# Designing a minibinder against a Tumebacillus YCII-related protein

The target is a YCII-related domain-containing protein from Tumebacillus.

Target sequence: MSQQSAYLYLLSPSRPDLAETSTPEEQSIIGEHFAYLQQLLAEDKLVLAGRTMDFDPIGLCIFYADSPEQAQEIANNDPAVVKGVMTVTVRPYGIALLKGRD

Starting binder: DKALERFLTLFKVDQLLRRARKIVLSLRKRRGSGSSEEALEEAKEAWEEVVEIIEQSDDLTEEDIEAFKEMLREIRKLARELQ

Backbone model:
Amino acid sequence: MSQQSAYLYLLSPSRPDLAETSTPEEQSIIGEHFAYLQQLLAEDKLVLAGRTMDFDPIGLCIFYADSPEQAQEIANNDPAVVKGVMTVTVRPYGIALLKGRD
Amino acid sequence: DKALERFLTLFKVDQLLRRARKIVLSLRKRRGSGSSEEALEEAKEAWEEVVEIIEQSDDLTEEDIEAFKEMLREIRKLARELQ
């Protein structure tokens, strides 16, 4: 049985003015993105998701996957990525300390 | 789903705050332009909508509200320096 590892999931808008000029369709897709993350949370895969609360937000998630290939698949299945509203990078992540675990 | 409603509200507030700040920063670069008043009013309209959302929304946390209030203070400070 393989041990799950953590991955860092960094999100960027596909176009530079998304926050200022998003269409209702793009906003709906961003809502679908949130629902996708809620599903990952319900499956015990999502460690956290959030973003900085300032004028230059950095959105990130940390999640568990069985392999780098599965981690990339999970990221590529995000509706925001599938429909081209956001791009994502996925990197292996070493969780050193976690509240509630440590 | 209250968590989804909160997320969508946060996204809307982000758009309004970023738009208002972008306008104000642009006006600071042009300082004293004759068309400044209309653009400044557009910025004020945007951040006043954020105030309404904070007052009327029941899906925001206290931490959300405090963060938005701080961002509002920053925009208003930048806008005051235009006068």

All structures and binding effects here are computed predictions, not laboratory measurements.

## Helix 3 near the target's Met53 and Phe55

Versus the starting design, D64Y is predicted to bind far worse. The binder's Asp64 only grazes the target's Met53. The variant cannot be placed reliably on the target, so contacts cannot explain the loss.

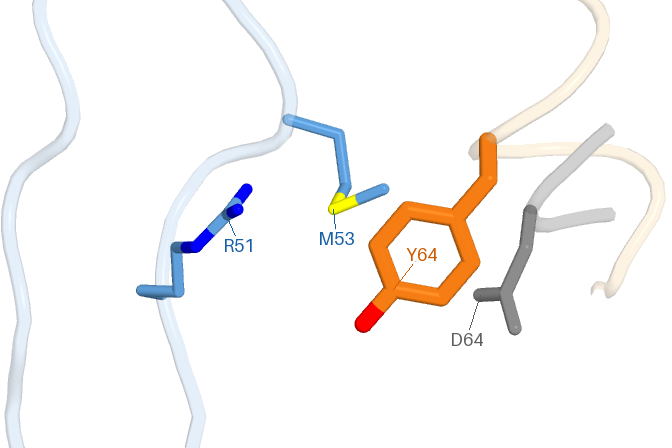
D64Y laid onto the earlier pose near Arg51 and Met53, with the old side chain gray, the new one orange and target residues blue. These views use one predicted model apiece and draw its polar contacts as dashes; only those that persist from model to model count as bonds in the text.

Variant M71F is predicted to lower affinity. The binder's Met71 rests against the target's Asp54 and Phe55, and a rigid ring may fit there less easily than flexible methionine, though the variant's pose is too uncertain to tell. The starting design stays.

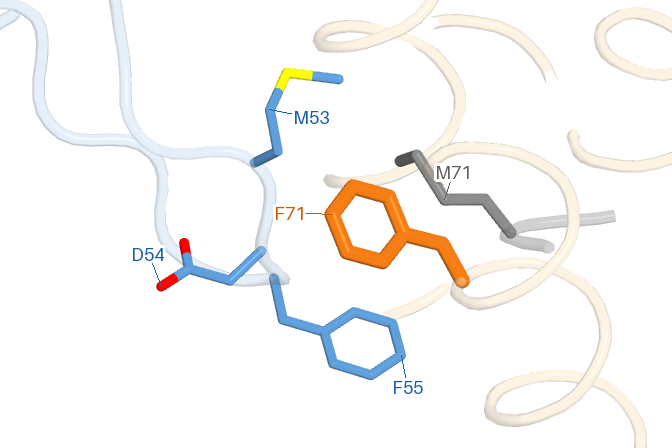
M71F with the target's Met53, Asp54 and Phe55.

## Along helix 1

In this model, Q15S appears to improve binding, and it becomes the best design so far. The binder's Gln15 lies against the target's Ala19 and hydrogen-bonds to its backbone and to Ser22. Serine keeps only the backbone bond, perhaps making it with less flexibility to give up.

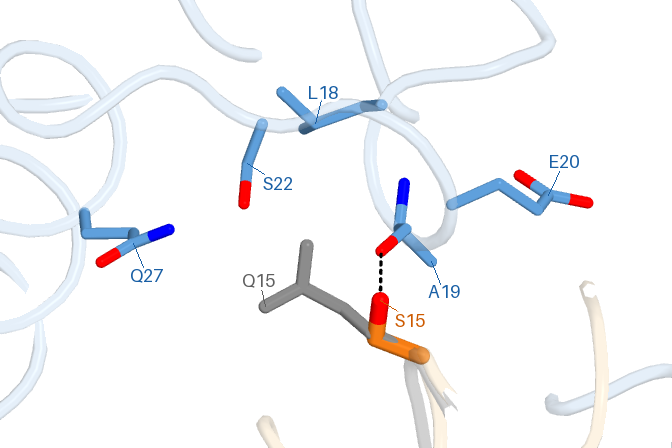
Q15S with the target's Ala19, Glu20 and Ser22.

Against that design, F7L is predicted to bind worse and is dropped. The binder's Phe7 spans Ile30 and Phe34 on a target helix, while leucine reaches only Phe34. The binder's Phe11 and Asp64 pick up contacts with the target's Ala19 and Met53, respectively, but these apparently cannot replace the ring's hydrophobic coverage.

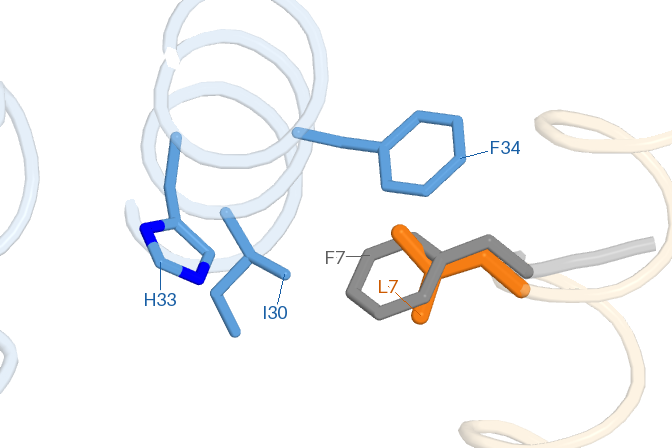
F7L with the target's Ile30, His33 and Phe34.

Variant L17Y is computed to lower affinity sharply. The binder's Leu17 just brushes the target's Phe55. Tyrosine might be too bulky here, but no dependable pose emerges to show it, and leucine stays.

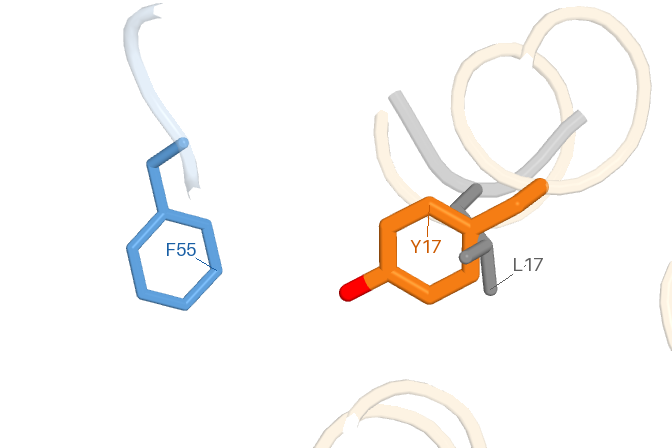
L17Y with the target's Phe55.

L4M appears in the model to strengthen binding and is carried forward. The binder's Leu4 touches only the target's Phe34, whereas methionine also reaches Gly31 and Ala35. Those small residues probably leave a shallow hollow that a longer, unbranched side chain can fill.

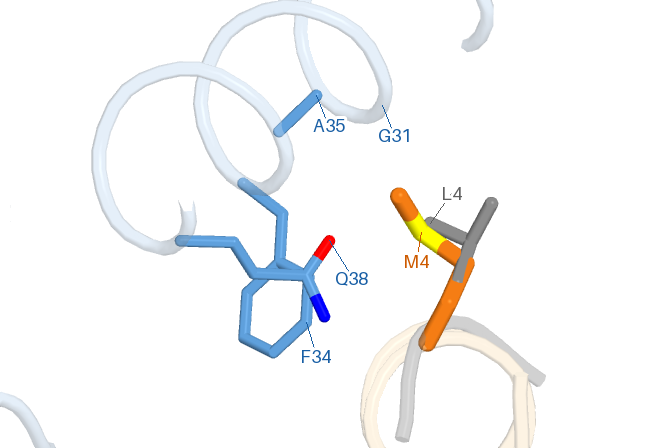
L4M with the target's Gly31, Phe34 and Ala35.

## Across the helical bundle

Versus the best design so far, F7M, F11D, R21E and D64E together are predicted to bind far worse, and none is kept. The binder's Phe7 and Phe11 flank the target's Ile30, Arg21 lies on its Phe55, and Asp64 is peripheral. Losing both rings and putting a charge beside Ile30 could be costly, but without a credible pose the cause stays open.

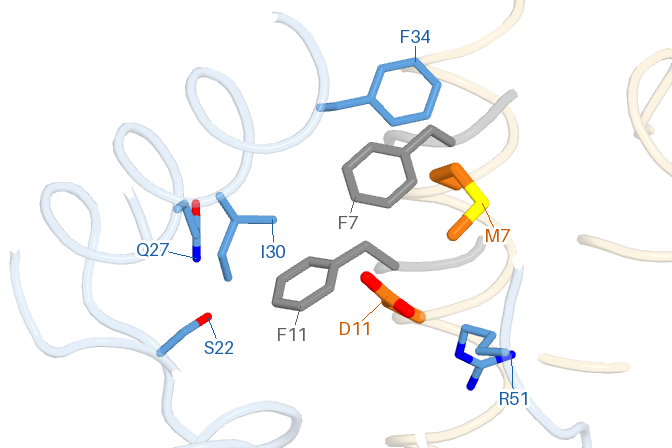
F11D and F7M with the target's Ser22, Ile30 and Phe34.

The variant with L8K, R18K, A46I and F68Y is predicted to enhance affinity, and all four are carried forward. On helix 3, the binder's Tyr68 keeps phenylalanine's contact with the target's Met53, and its hydroxyl allows a new hydrogen bond to Arg51. Binder positions 8 and 46 make no lasting target contact before or after.

The binder's Arg18 touches the target's Ala19, Glu20 and Pro57, with a salt bridge to Glu20 and a hydrogen bond to the Phe55 backbone. Lys18 merely rests against Glu20, and the salt bridge from the binder's Lys22 to the target's Asp17 also disappears. The tyrosine bond is a plausible source of the gain, but no variant isolates it.

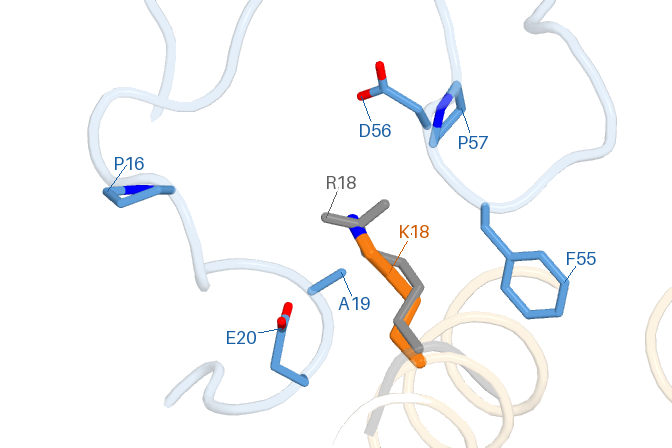
R18K with the target's Ala19, Glu20, Phe55 and Pro57.

In this model, F7M, L10F, K18R and E74D together leave the binder far worse at binding and are discarded. The binder's Arg18 regains its bonds to the target's Glu20 and Phe55 backbone, and Phe10 presses on Arg51, which leucine only grazed. However, Met7 trades the target's Ile30 for Gln38, and the shorter Asp74 all but leaves Phe55. The binder's Ala3 and Met4 also lose Phe34 and Gly31, respectively. The restored polar bonds seem unable to offset the disturbed packing.

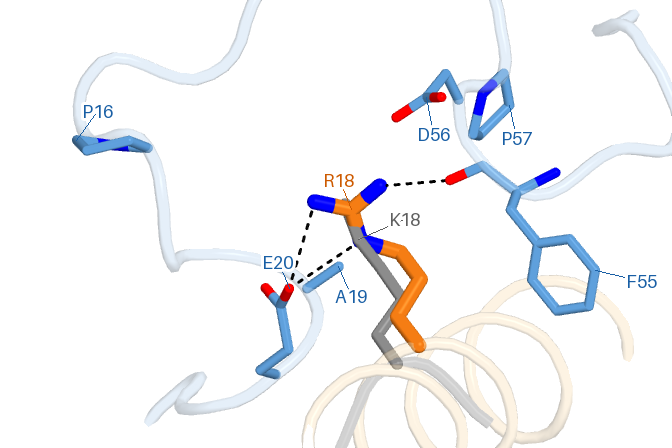
K18R with the target's Glu20, Phe55 and Pro57.

Relative to the best design so far, D1E, R19Y, R21E and E74M together are expected to bind far worse and are not retained. The binder's Glu1 loses aspartate's hydrogen bond to the target's Gln38, Met74 scarcely reaches Phe55, and Met4 loses Gly31. The binder's Tyr19 and Glu21 still touch Glu20 and Phe55, respectively. Removing two arginines near the target's acidic Glu20 and Asp54 may hurt, although the effects cannot be separated.

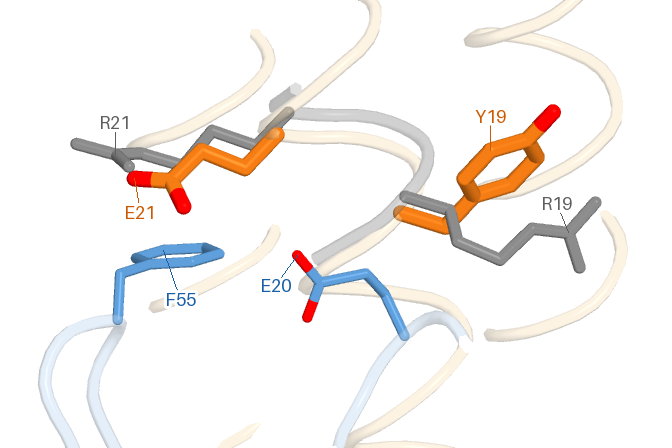
R21E and R19Y with the target's Glu20 and Phe55.

## Helix 2 and the target-facing helices

Variant E49R is predicted to roughly preserve affinity and is not adopted. Neither side chain at this helix 2 position engages the target, which probably explains why reversing the charge matters little.

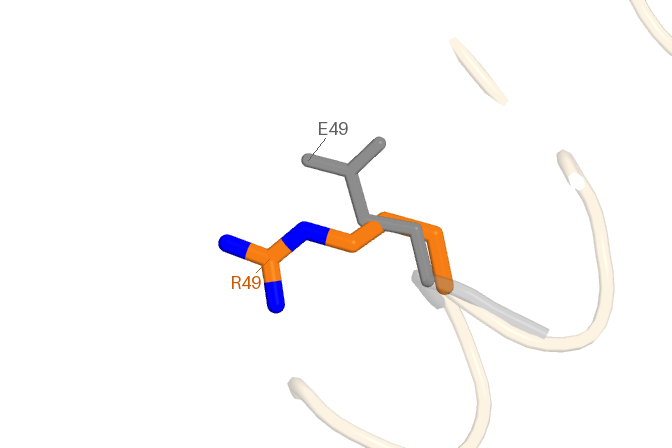
E49R, with no target residue close enough to draw.

F7E, D14N, K18E and M71V together appear in the model to weaken binding greatly, so the best design so far stands. No reliable pose is found. By inference, the binder's Glu7 brings charge to the target's Ile30 and Phe34, Asn14 cannot keep aspartate's salt bridge to Arg51, Glu18 could repel Glu20, and Val71 has less reach toward Phe55.

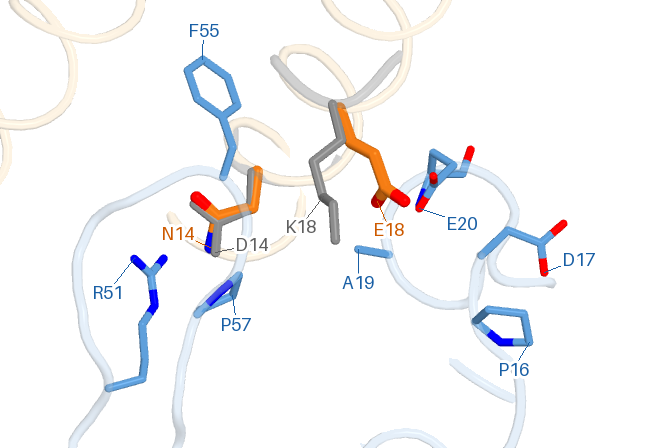
K18E and D14N laid onto the earlier pose, with the target's Asp17, Glu20 and Arg51.

Versus the best design so far, E42H is predicted to bind about equally well and is left out. This helix 2 position also has no persistent target contact with either residue.

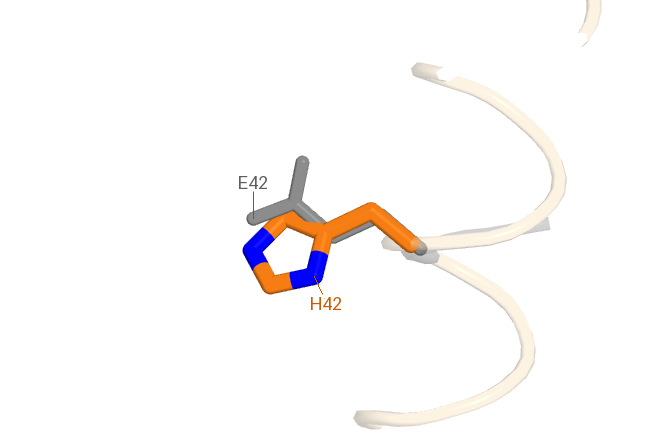
E42H, with no target residue near enough to show.

The variant with D14S, S15Q, K18S and R21H is computed to lower affinity and is set aside. The binder's Ser14 gives up the salt bridge to the target's Arg51 and touches Pro57. Gln15 contacts Ala19 without serine's backbone bond, Ser18 leaves Glu20 for Pro57 and the Phe55 backbone, and His21 stays on Phe55. The binder's Tyr68 loses its Arg51 bond, and Phe11 moves from the target's Ser22 toward Pro13 and Leu18, suggesting that the binder shifts.

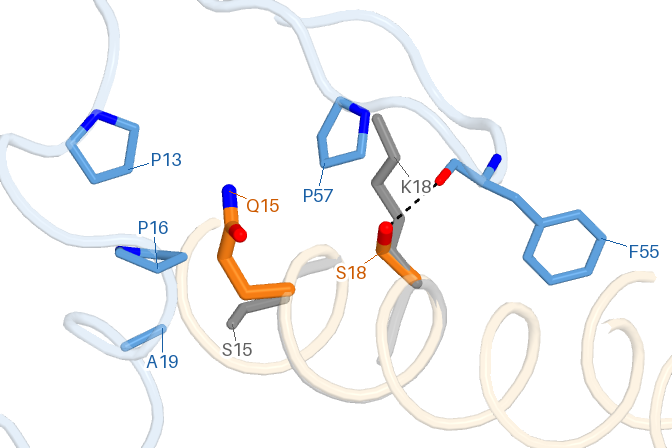
K18S and S15Q, with the old binder laid onto the new pose, near the target's Ala19, Phe55 and Pro57.

In this model, D14S alone appears to weaken binding, so the binder keeps Asp14. Its salt bridge to the target's Arg51 becomes a hydrogen bond, and the binder's Tyr68 again loses Arg51. The binder's Lys18 gains a salt bridge to the target's Asp56, apparently too little to compensate. Aspartate may both pair with Arg51 and hold it in place for the tyrosine.

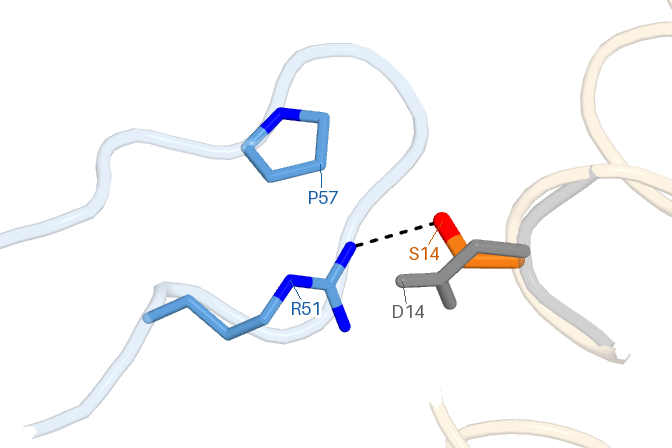
D14S with the target's Arg51 and Pro57.

Against the best design so far, F7Y, D14S, S15Q and K18A together are predicted to bind far worse and are dropped. The binder's Tyr7 hydrogen-bonds to the target's His33 and keeps Phe34 but loses Ile30. Ser14 lets go of Arg51, Gln15 lacks the Ala19 backbone bond, and Ala18 trades Glu20 for Phe55 and Pro57. Of these substitutions, only D14S has been tried alone on this design, so the larger drop cannot be assigned.

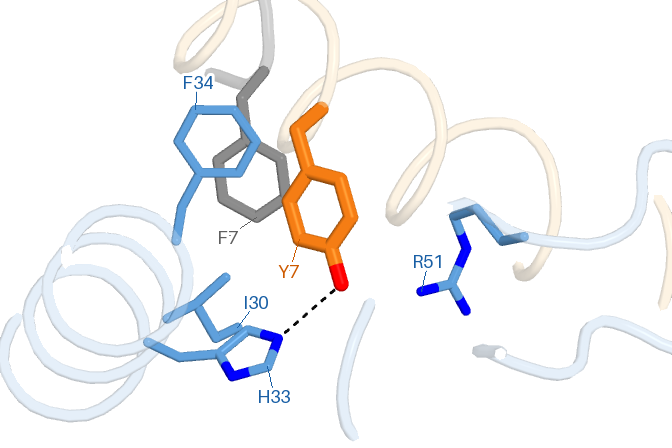
F7Y with the target's Ile30, His33 and Phe34.

## The whole interface

The best design overall carries L4M, L8K, Q15S, R18K, A46I and F68Y. It is predicted to bind far better than the start, with a confidently modelled interface.

Final binder: DKAMERFKTLFKVDSLLKRARKIVLSLRKRRGSGSSEEALEEAKEIWEEVVEIIEQSDDLTEEDIEAYKEMLREIRKLARELQ

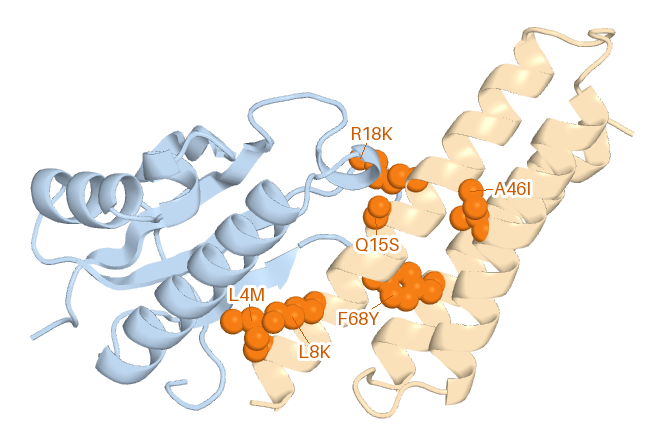
The final complex, with the target pale blue, the binder pale orange and side chains that differ from the start as orange spheres.

The predictions favor hydrophobic coverage of the target's Gly31, Ile30, Phe34 and Ala35, using methionine at binder position 4 and phenylalanines at 7 and 11. They favor an acidic residue at 14 for the target's Arg51 and a small hydrogen-bonding serine at 15 for the Ala19 backbone. On helix 3, flexible Met71 suits the target's Phe55, which the binder's Arg21, Glu74 and Ile75 also touch. Tyrosine at binder position 68, bridging the target's Met53 and Arg51, and lysine at 18, beside its Glu20, are supported only as part of a group.

The predictions argue against losing the Ile30 contact at binder position 7, removing the charge at 14, or introducing the aromatic residues tried at 17, 64 and 71. More tentatively, they disfavor acidic residues at binder positions 18 and 21. The substitutions tried at 42 and 49 on helix 2 make little predicted difference.